User: The target is a co-chaperone protein HscB homolog from Alteromonadaceae: MNYFELFNINPEFSLDLDLLANTYQRLQQLTHPDKFATASDRDKLLSVQKNAQVNDAYQVLKSPISRAEYMLGLRGLELRHEQQTLQDTQFLMQQMEWREQLEDIDGSANAEDQLAELDDEIAQLIRTQVASLAEQLAINNEQANLACADLIRKLKFMYKLRQEIARKDEQLNDF

The starting design is a 68-residue minibinder: DDEEIIEELEDLRMYLIIMYMFFEGEADDVPDDDDSEEDEEIERILEAILDILFRLYRAVERALRALQ

Structure prediction before any mutation:
């Protein structure tokens, strides 16, 4: 039983996140160990295991990257994080240019505005690449699935950069 | 010659970019366990490596600009 089947939803990249969250809450209530307090030790263990499975499924399905990775895994394609092969020179140089901009924002008179502008630029590219990811996942052939793997690797770098931007923004607001 | 040095610096720059992106990808692979002191130390070490690689990258960029 895969995570889509567990949540009784279609195995598609485009999900209704409100429906997903509501289904998660219902499944949590049905499988919570408190509901099995008077059950046998075997049934208590099964309830704990099922509750954990529900939690894992929700964490994977609620995020676009982990959802796409999970879908590729169901198709027999496993992405290895330590085996990243980055052959897109323009993407690599763009990543370093963004990181230079982020470092240069420190000490700027309008650092908060510059951080927001940089984050908006990255967020816009993320939306475009997530749309491409959704399109390629729908094709479901070997070439499209390999393109999905490449998009996922690039998206991970961009999300990491947004985390660093958020961290710097918090540092500026501590005073 | 300046042309040979420029080529070597350009190769070094690309190597540093690749290494930076590799270790940044490894930081994503660290288990997300907020209670683990070992995981926090590993993240700190990876951040130090990334910082060193980035400083080296910027030094190479400065050298390239000075030669061009």
């Amino acid at each position: 039983m895969n995570y889509f089947e567990l949540f009784n939803i279609n195995p598609e990249f485009s999900l209704d996140l409100d429906l997903l969250a509501n289904t998660y809450q219902r499944l949590q209530q049905l499988t919570h160990p408190d509901k099995f307090a008077t059950a046998s030790d075997r049934d208590k263990l099964l309830s704990v295991q099922k509750n954990a499975q529900v939690n894992d499924a929700y964490q994977v399905l609620k995020s676009p990257i982990s959802r796409a990775e999970y879908m590729l895994g169901l198709r027999g394609l496993e992405l290895r994080h330590e085996q990243q092969t980055l052959q897109d020179t323009q993407f690599l140089m763009q990543q370093m240019e963004w990181r230079e901009q982020l470092e240069d924002i420190d000490g700027s008179a309008n650092a908060e505005d510059q951080l927001a502008e940089l984050d908006d630029e990255i967020a816009q590219l993320i939306r475009t690449q997530v749309a491409s990811l959704a399109e390629q996942l729908a094709i479901n052939n070997e070439q499209a699935n390999l393109a999905c793997a490449d998009l996922i690797r690039k998206l991970k770098f961009m999300y990491k950069l947004r985390q660093e931007i958020a961290r710097k923004d918090e540092q500026l607001n501590d005073f | 010659d300046d042309e040979e040095i420029i080529e070597e610096l350009e190769d070094l720059r690309m190597y540093l970019i690749i290494m930076y992106m590799f270790f940044e990808g490894e930081a994503d692979d660290v288990p997300d366990d907020d209670d683990s002191e070992e995981d926090e130390e590993i993240e700190r070490i990876l951040e130090a490596i990334l910082d060193i690689l980035f400083r080296l990258y910027r030094a190479v960029e400065r050298a390239l600009r000075a030669l061009q």

Where do they meet?

Reply: On a helical face of the target, where Leu92, Met93, Met96 and Phe157 lie among charged residues such as Arg99, Glu100, Glu103, Asp104 and Lys160. The binder uses its first and second helices. All structures and outcomes here are computed predictions, with no binding measured.

User: How should a binder mutant with D29R and R58Y rank against the parent sequence?

Reply: Far below it, as predicted. In the parent, binder Arg58 forms salt bridges with target Glu103 and Asp104, while Asp29 only grazes target His81. The mutant cannot be placed reliably. Tyrosine lacks the charge for those bridges, a plausible cause, though the substitutions are not separated.

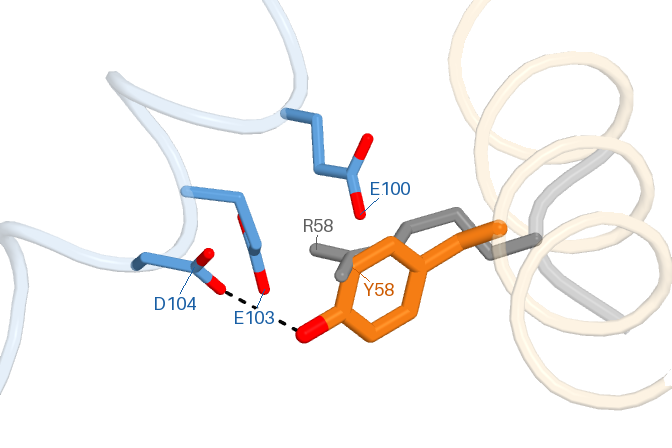
R58Y near target Glu100, Glu103 and Asp104, with the old side chain gray, the new one orange and target residues blue. These views use one predicted model apiece and draw its polar contacts as dashes; some don't hold up in repeat predictions, and the text doesn't count them.

User: Does E26K strengthen the binder's hold?

Reply: No, predicted binding stays roughly where it is. Glu26, in the first helix, has no lasting target contact. Lysine just reaches target Glu82, and binder Phe22 also meets that residue, apparently to little effect. The parent stays.

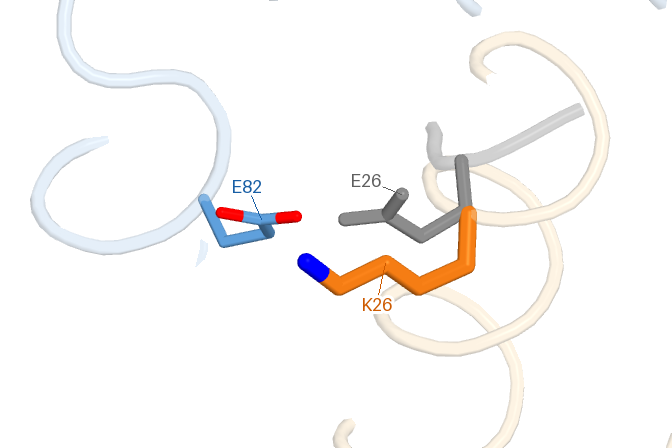
E26K beside target Glu82.

User: Is binding diminished with M21P and D28N?

Reply: Yes, greatly, in the prediction. Binder Met21 rests against target Leu92, Gln95 and Phe157, and proline no longer reaches Gln95. Asn28 skims target Lys156 and Lys160 just as aspartate does. Proline lacks a backbone amide hydrogen and may distort the first helix, making it the likelier culprit.

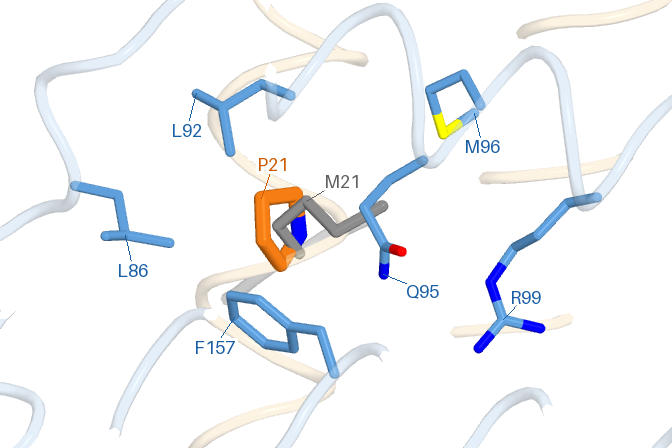
M21P among target residues including Leu92, Gln95 and Phe157.

User: Were the binder to carry Y20Q, how would it fare?

Reply: Likely far worse than the parent. Tyr20, in the first helix, lies against target Met96 and Arg99, and with glutamine the model finds no dependable arrangement. A broad ring probably covers these long side chains in a way a flexible, polar amide cannot.

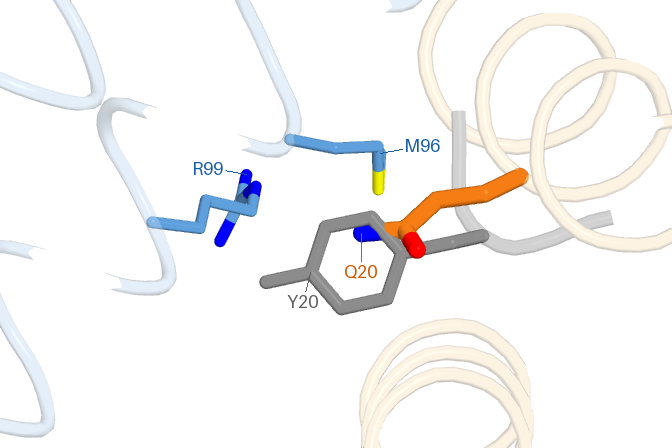
Y20Q beside target Met96 and Arg99.

User: Tell me what A27W with R58H does to affinity.

Reply: It lowers predicted affinity sharply. Binder Ala27 lightly touches target Lys160, and Arg58 pairs with the acidic patch, but the mutant's placement is uncertain. Tryptophan could crowd the interface, while histidine is shorter than arginine and mostly uncharged. Either could be responsible.

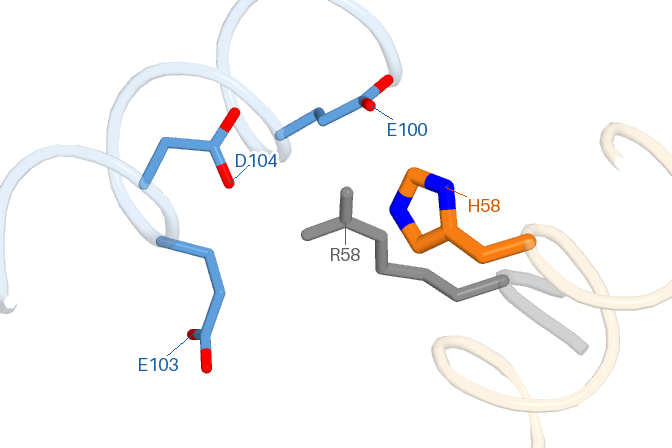
R58H near target Glu100, Glu103 and Asp104.

User: Where should I17L rank against the parent?

Reply: Far below it in the prediction. Ile17, in the first helix, nestles against target Leu92 and Met96, whereas the leucine mutant has no trustworthy binding position. The two side chains are equally large and hydrophobic but branch differently, so exact shape may matter here.

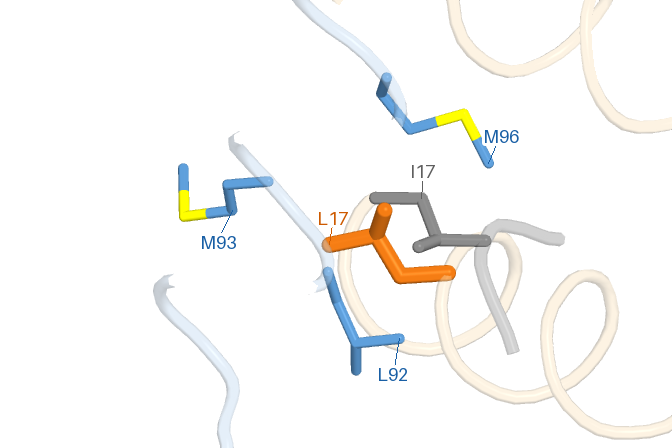
I17L near target Leu92, Met93 and Met96.

User: Does D29E tighten binding?

Reply: No, modelled binding is about the same. Binder Asp29 hardly reaches target His81, while the longer glutamate leans on it and forms a hydrogen bond. A polar contact at the rim may gain little over contact with water. The parent is kept.

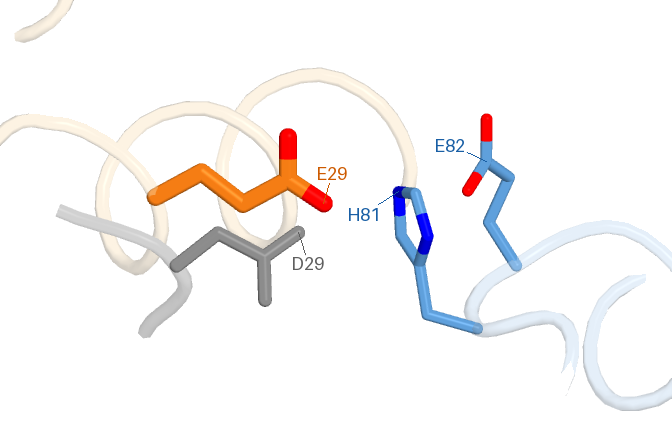
D29E near target His81 and Glu82.

User: Do Y57W and E61F together diminish binding?

Reply: Yes, predicted binding drops steeply. In the second helix, Tyr57 sits against target Met96 and Glu100 and hydrogen-bonds to the latter, which Glu61 only brushes. The mutant cannot be docked with confidence. Losing the hydroxyl or adding bulk on neighbouring turns could each explain it.

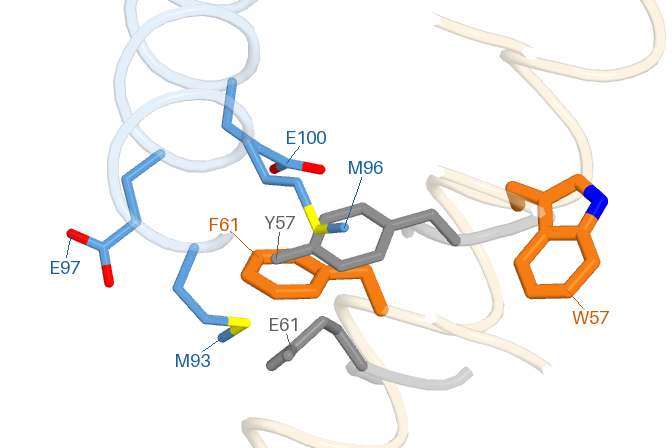
Y57W and E61F near target Met93, Met96, Glu97 and Glu100.

User: How would the binder fare with R62A?

Reply: Likely on par with the parent, which remains in place. Neither arginine nor alanine at this second-helix position makes a persistent target contact, so there seems little to lose.

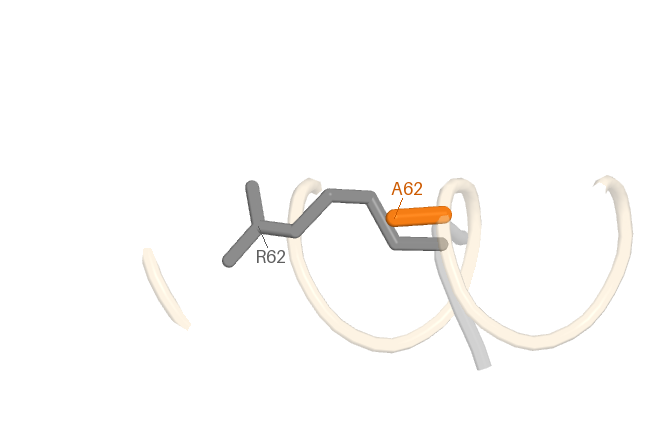
R62A, with no target residue close enough to draw.

User: Tell me how D29N with F54N affects affinity.

Reply: The computed affinity falls a long way. Binder Phe54 spans target Met96, Arg99, Glu100 and Glu103, while Asp29 is marginal at His81. No reliable complex emerges for the mutant. I suspect the small, polar Asn54 cannot replace the ring, though D29N may contribute.

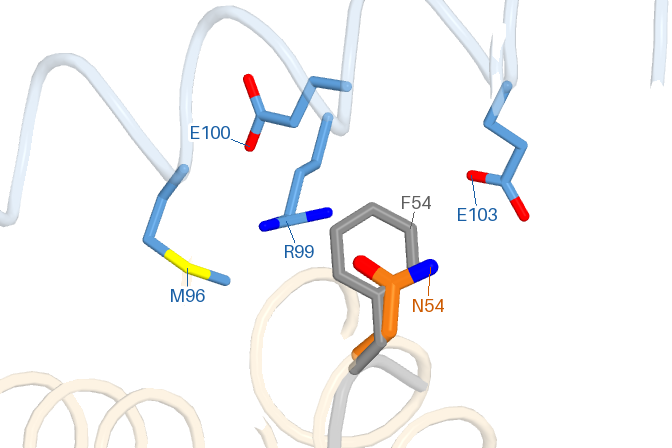
F54N laid onto the earlier design's pose, near target Met96, Arg99, Glu100 and Glu103.

User: How should I18K with Y20F be ranked?

Reply: Above the parent, by prediction, so this mutant becomes the parent sequence. Binder Ile18 only grazes target Leu92, whereas lysine's long chain lies along Thr85 and Leu92. Phe20 keeps tyrosine's contacts with target Met96 and Arg99, suggesting that the ring matters there and the hydroxyl is dispensable. Binder Arg55 also gains a salt bridge to target Glu103. Neither substitution can take the credit alone.

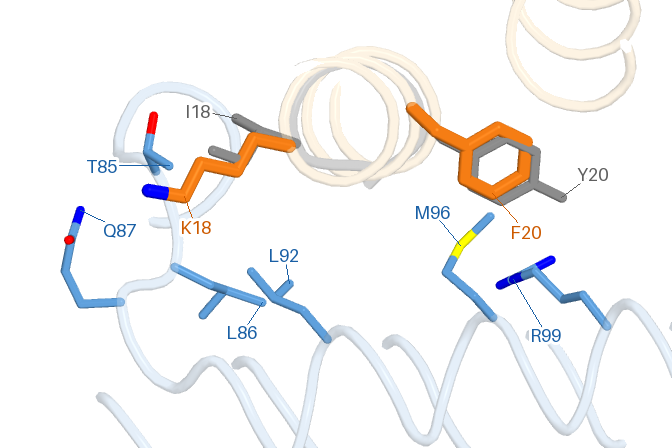
Y20F and I18K near target residues including Thr85, Leu92, Met96 and Arg99.

User: Do K18E and R58E strengthen the hold?

Reply: No, predicted binding gets much weaker. Binder Glu18 loses target Thr85 and scarcely meets Leu92. Glu58 trades arginine's salt bridges for a like charge beside target Glu103, which binder Phe54 also stops contacting. Repulsion from the acidic patch is a likely factor, though both positions change together.

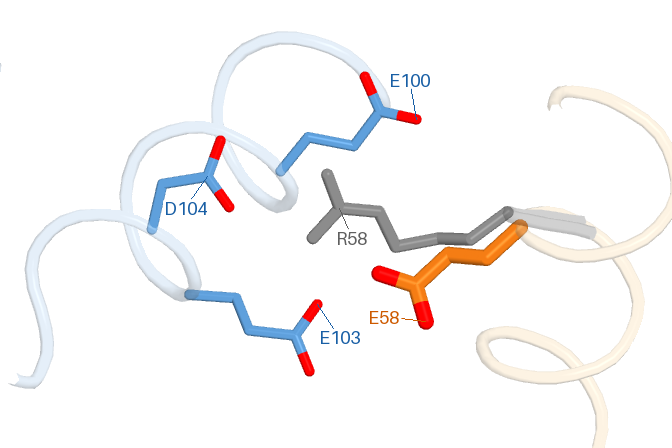
R58E facing target Glu100, Glu103 and Asp104.

User: Is binding reduced by F54H with R58K?

Reply: Yes, the modelled loss is large. Binder His54 retains only faint contact with target Met96 and Glu103. Lys58 still bridges to Glu103 but misses Asp104, and binder Phe20 comes off Met96. Keeping a ring and a positive charge is apparently not enough, perhaps because histidine is more polar and lysine has less reach than arginine.

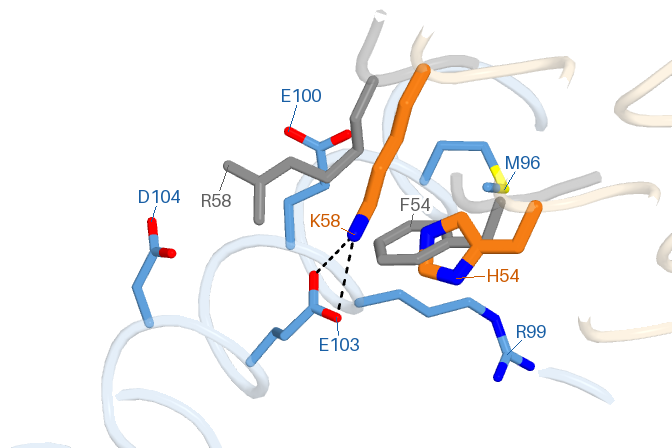
F54H and R58K near target Met96, Arg99, Glu100, Glu103 and Asp104.

User: Were the binder to carry G25F and E61Q, how would it compare?

Reply: Likely level with the parent, which stands. Binder Gly25 is just within reach of target Phe157, while phenylalanine settles against both it and Arg153. Gln61 removes a like charge near target Glu100. However, hydrogen bonds from binder Tyr57 to Glu100 and from binder Glu24 to the target's Lys160, the latter involving backbone, disappear. Gains and losses may cancel.

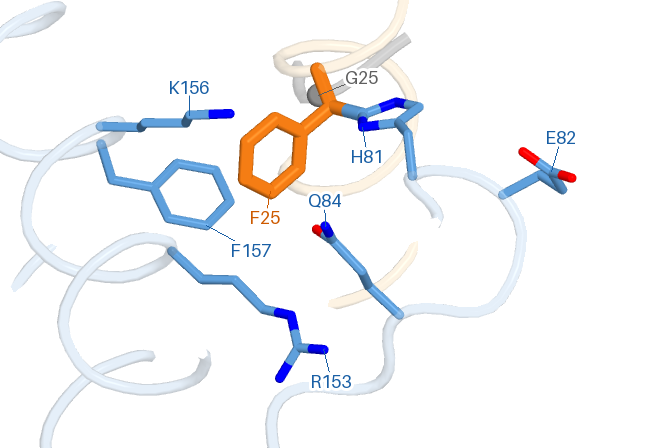
G25F near target residues including Arg153, Lys156 and Phe157.

User: Tell me what R13A plus F54Y does to affinity.

Reply: It lowers it greatly, according to the model. Binder Ala13 gives up a slight contact with target Met93. Tyr54 keeps target Met96 and hydrogen-bonds to Glu103, but loses phenylalanine's contacts with Arg99 and Glu100. The hydroxyl may shift the ring, although R13A is not ruled out.

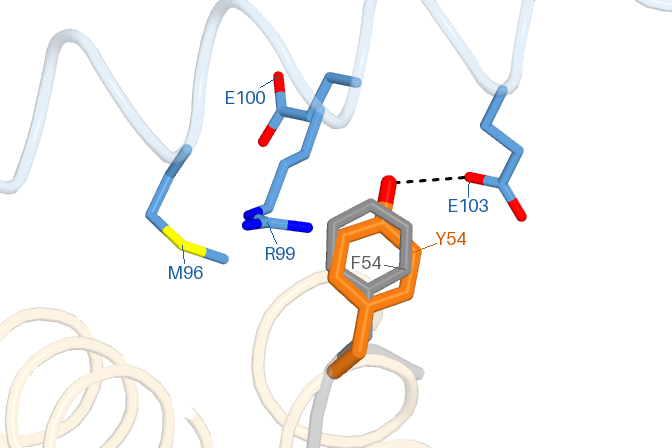
F54Y beside target Met96, Arg99, Glu100 and Glu103.

User: How should D28I rank against the parent?

Reply: Above it in predicted binding, and it becomes the new parent. In the current parent, binder Asp28 forms a salt bridge with target Lys160. Isoleucine gives that up but fits against target Lys156, Phe157 and Lys160, whose ring and long carbon chains presumably suit a hydrophobic partner. Target Arg153 gains a backbone hydrogen bond with binder Gly25 and a salt bridge with Asp29, and binder Phe22 meets target Leu86. The gain comes despite losing the binder's Lys18 contact with Leu92 and Arg55 bridge to Glu103.

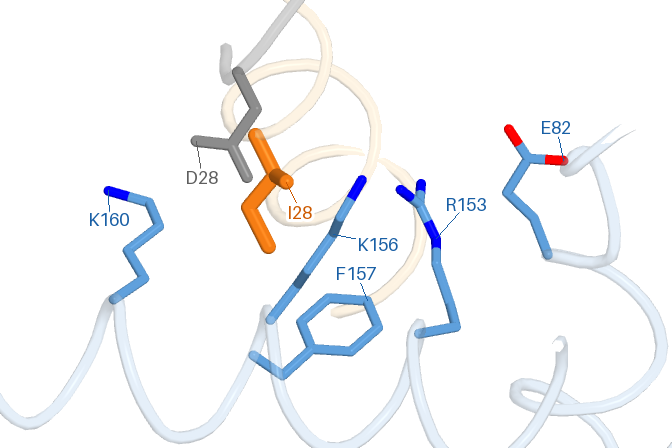
D28I near target residues including Arg153, Lys156, Phe157 and Lys160.

User: Do E26L and I28P strengthen binding?

Reply: No, it is predicted to weaken. Binder Leu26 removes a like charge near target Glu82, but neither it nor Pro28 holds a steady contact. Isoleucine's fit against the target is gone, along with the bond between binder Gly25 and target Arg153. That loss, perhaps with helix distortion from proline, is the likelier cause.

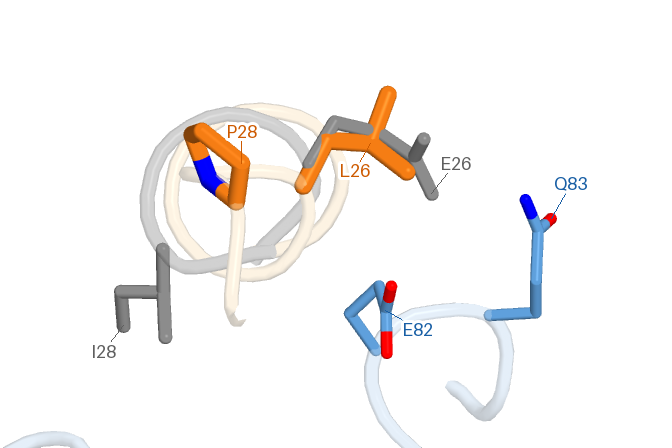
I28P and E26L near target Glu82 and Gln83, with the old binder laid onto the new pose.

User: Does V30A diminish binding?

Reply: No, predicted binding is about unchanged, and the parent is retained. This binder position lies in a loop, where neither valine nor alanine engages the target consistently.

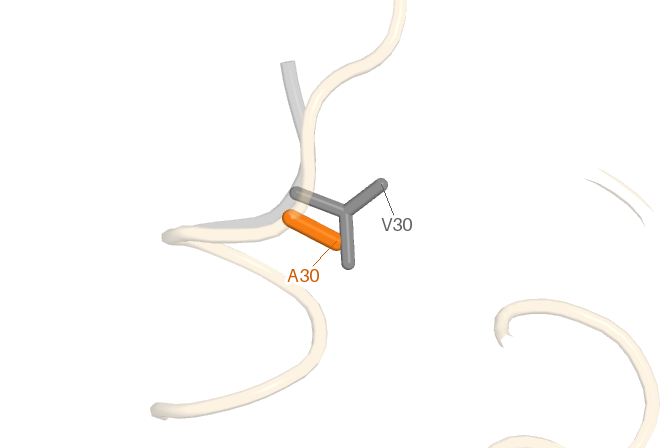
V30A, with no target residue near enough to show.

User: Which design comes out best overall?

Reply: The one carrying I18K, Y20F and D28I, which ranks far above the start and has a confidently predicted interface: DDEEIIEELEDLRMYLIKMFMFFEGEAIDVPDDDDSEEDEEIERILEAILDILFRLYRAVERALRALQ

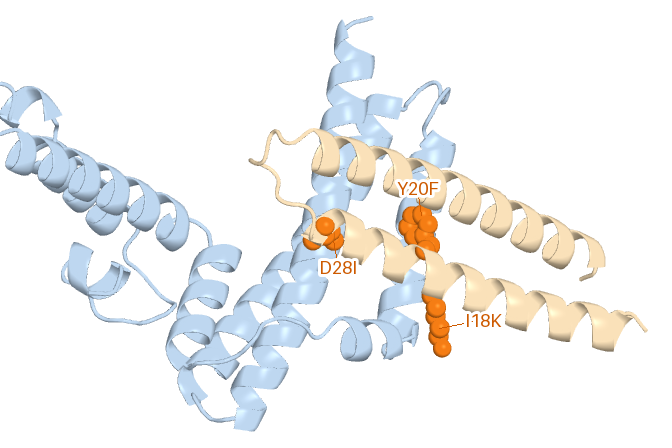
The whole final complex, with the target pale blue, the binder pale orange and the side chains that differ from the start as orange spheres.

User: What does this target want from a binder?

Reply: The predictions favor close-fitting hydrophobic side chains along target Leu92, Met93, Met96 and Phe157. The binder supplies Met14, isoleucine rather than leucine at 17, an aromatic ring at 20, and Met21. Isoleucine at 28 extends this cover to target Lys156 and Lys160. Lysine at 18 is favored together with Phe20, though its own share is unknown.

On the second helix, they favor keeping Phe54 across target Met96 and Arg99, Tyr57 bonded to Glu100, and Arg58 paired with Glu103 and Asp104. Every mutant altering these positions fares far worse, though each carries another substitution too. On the first helix, Glu24 complements target Arg99 and Lys160, and Asp29 complements Arg153.

They argue against proline in the first helix, polar replacements for the rings at 20 and 54, and negative charge facing the acidic patch. The substitutions tried singly at binder positions 26, 29, 30 and 62 make little predicted difference, and an added rim contact does not by itself make a better design.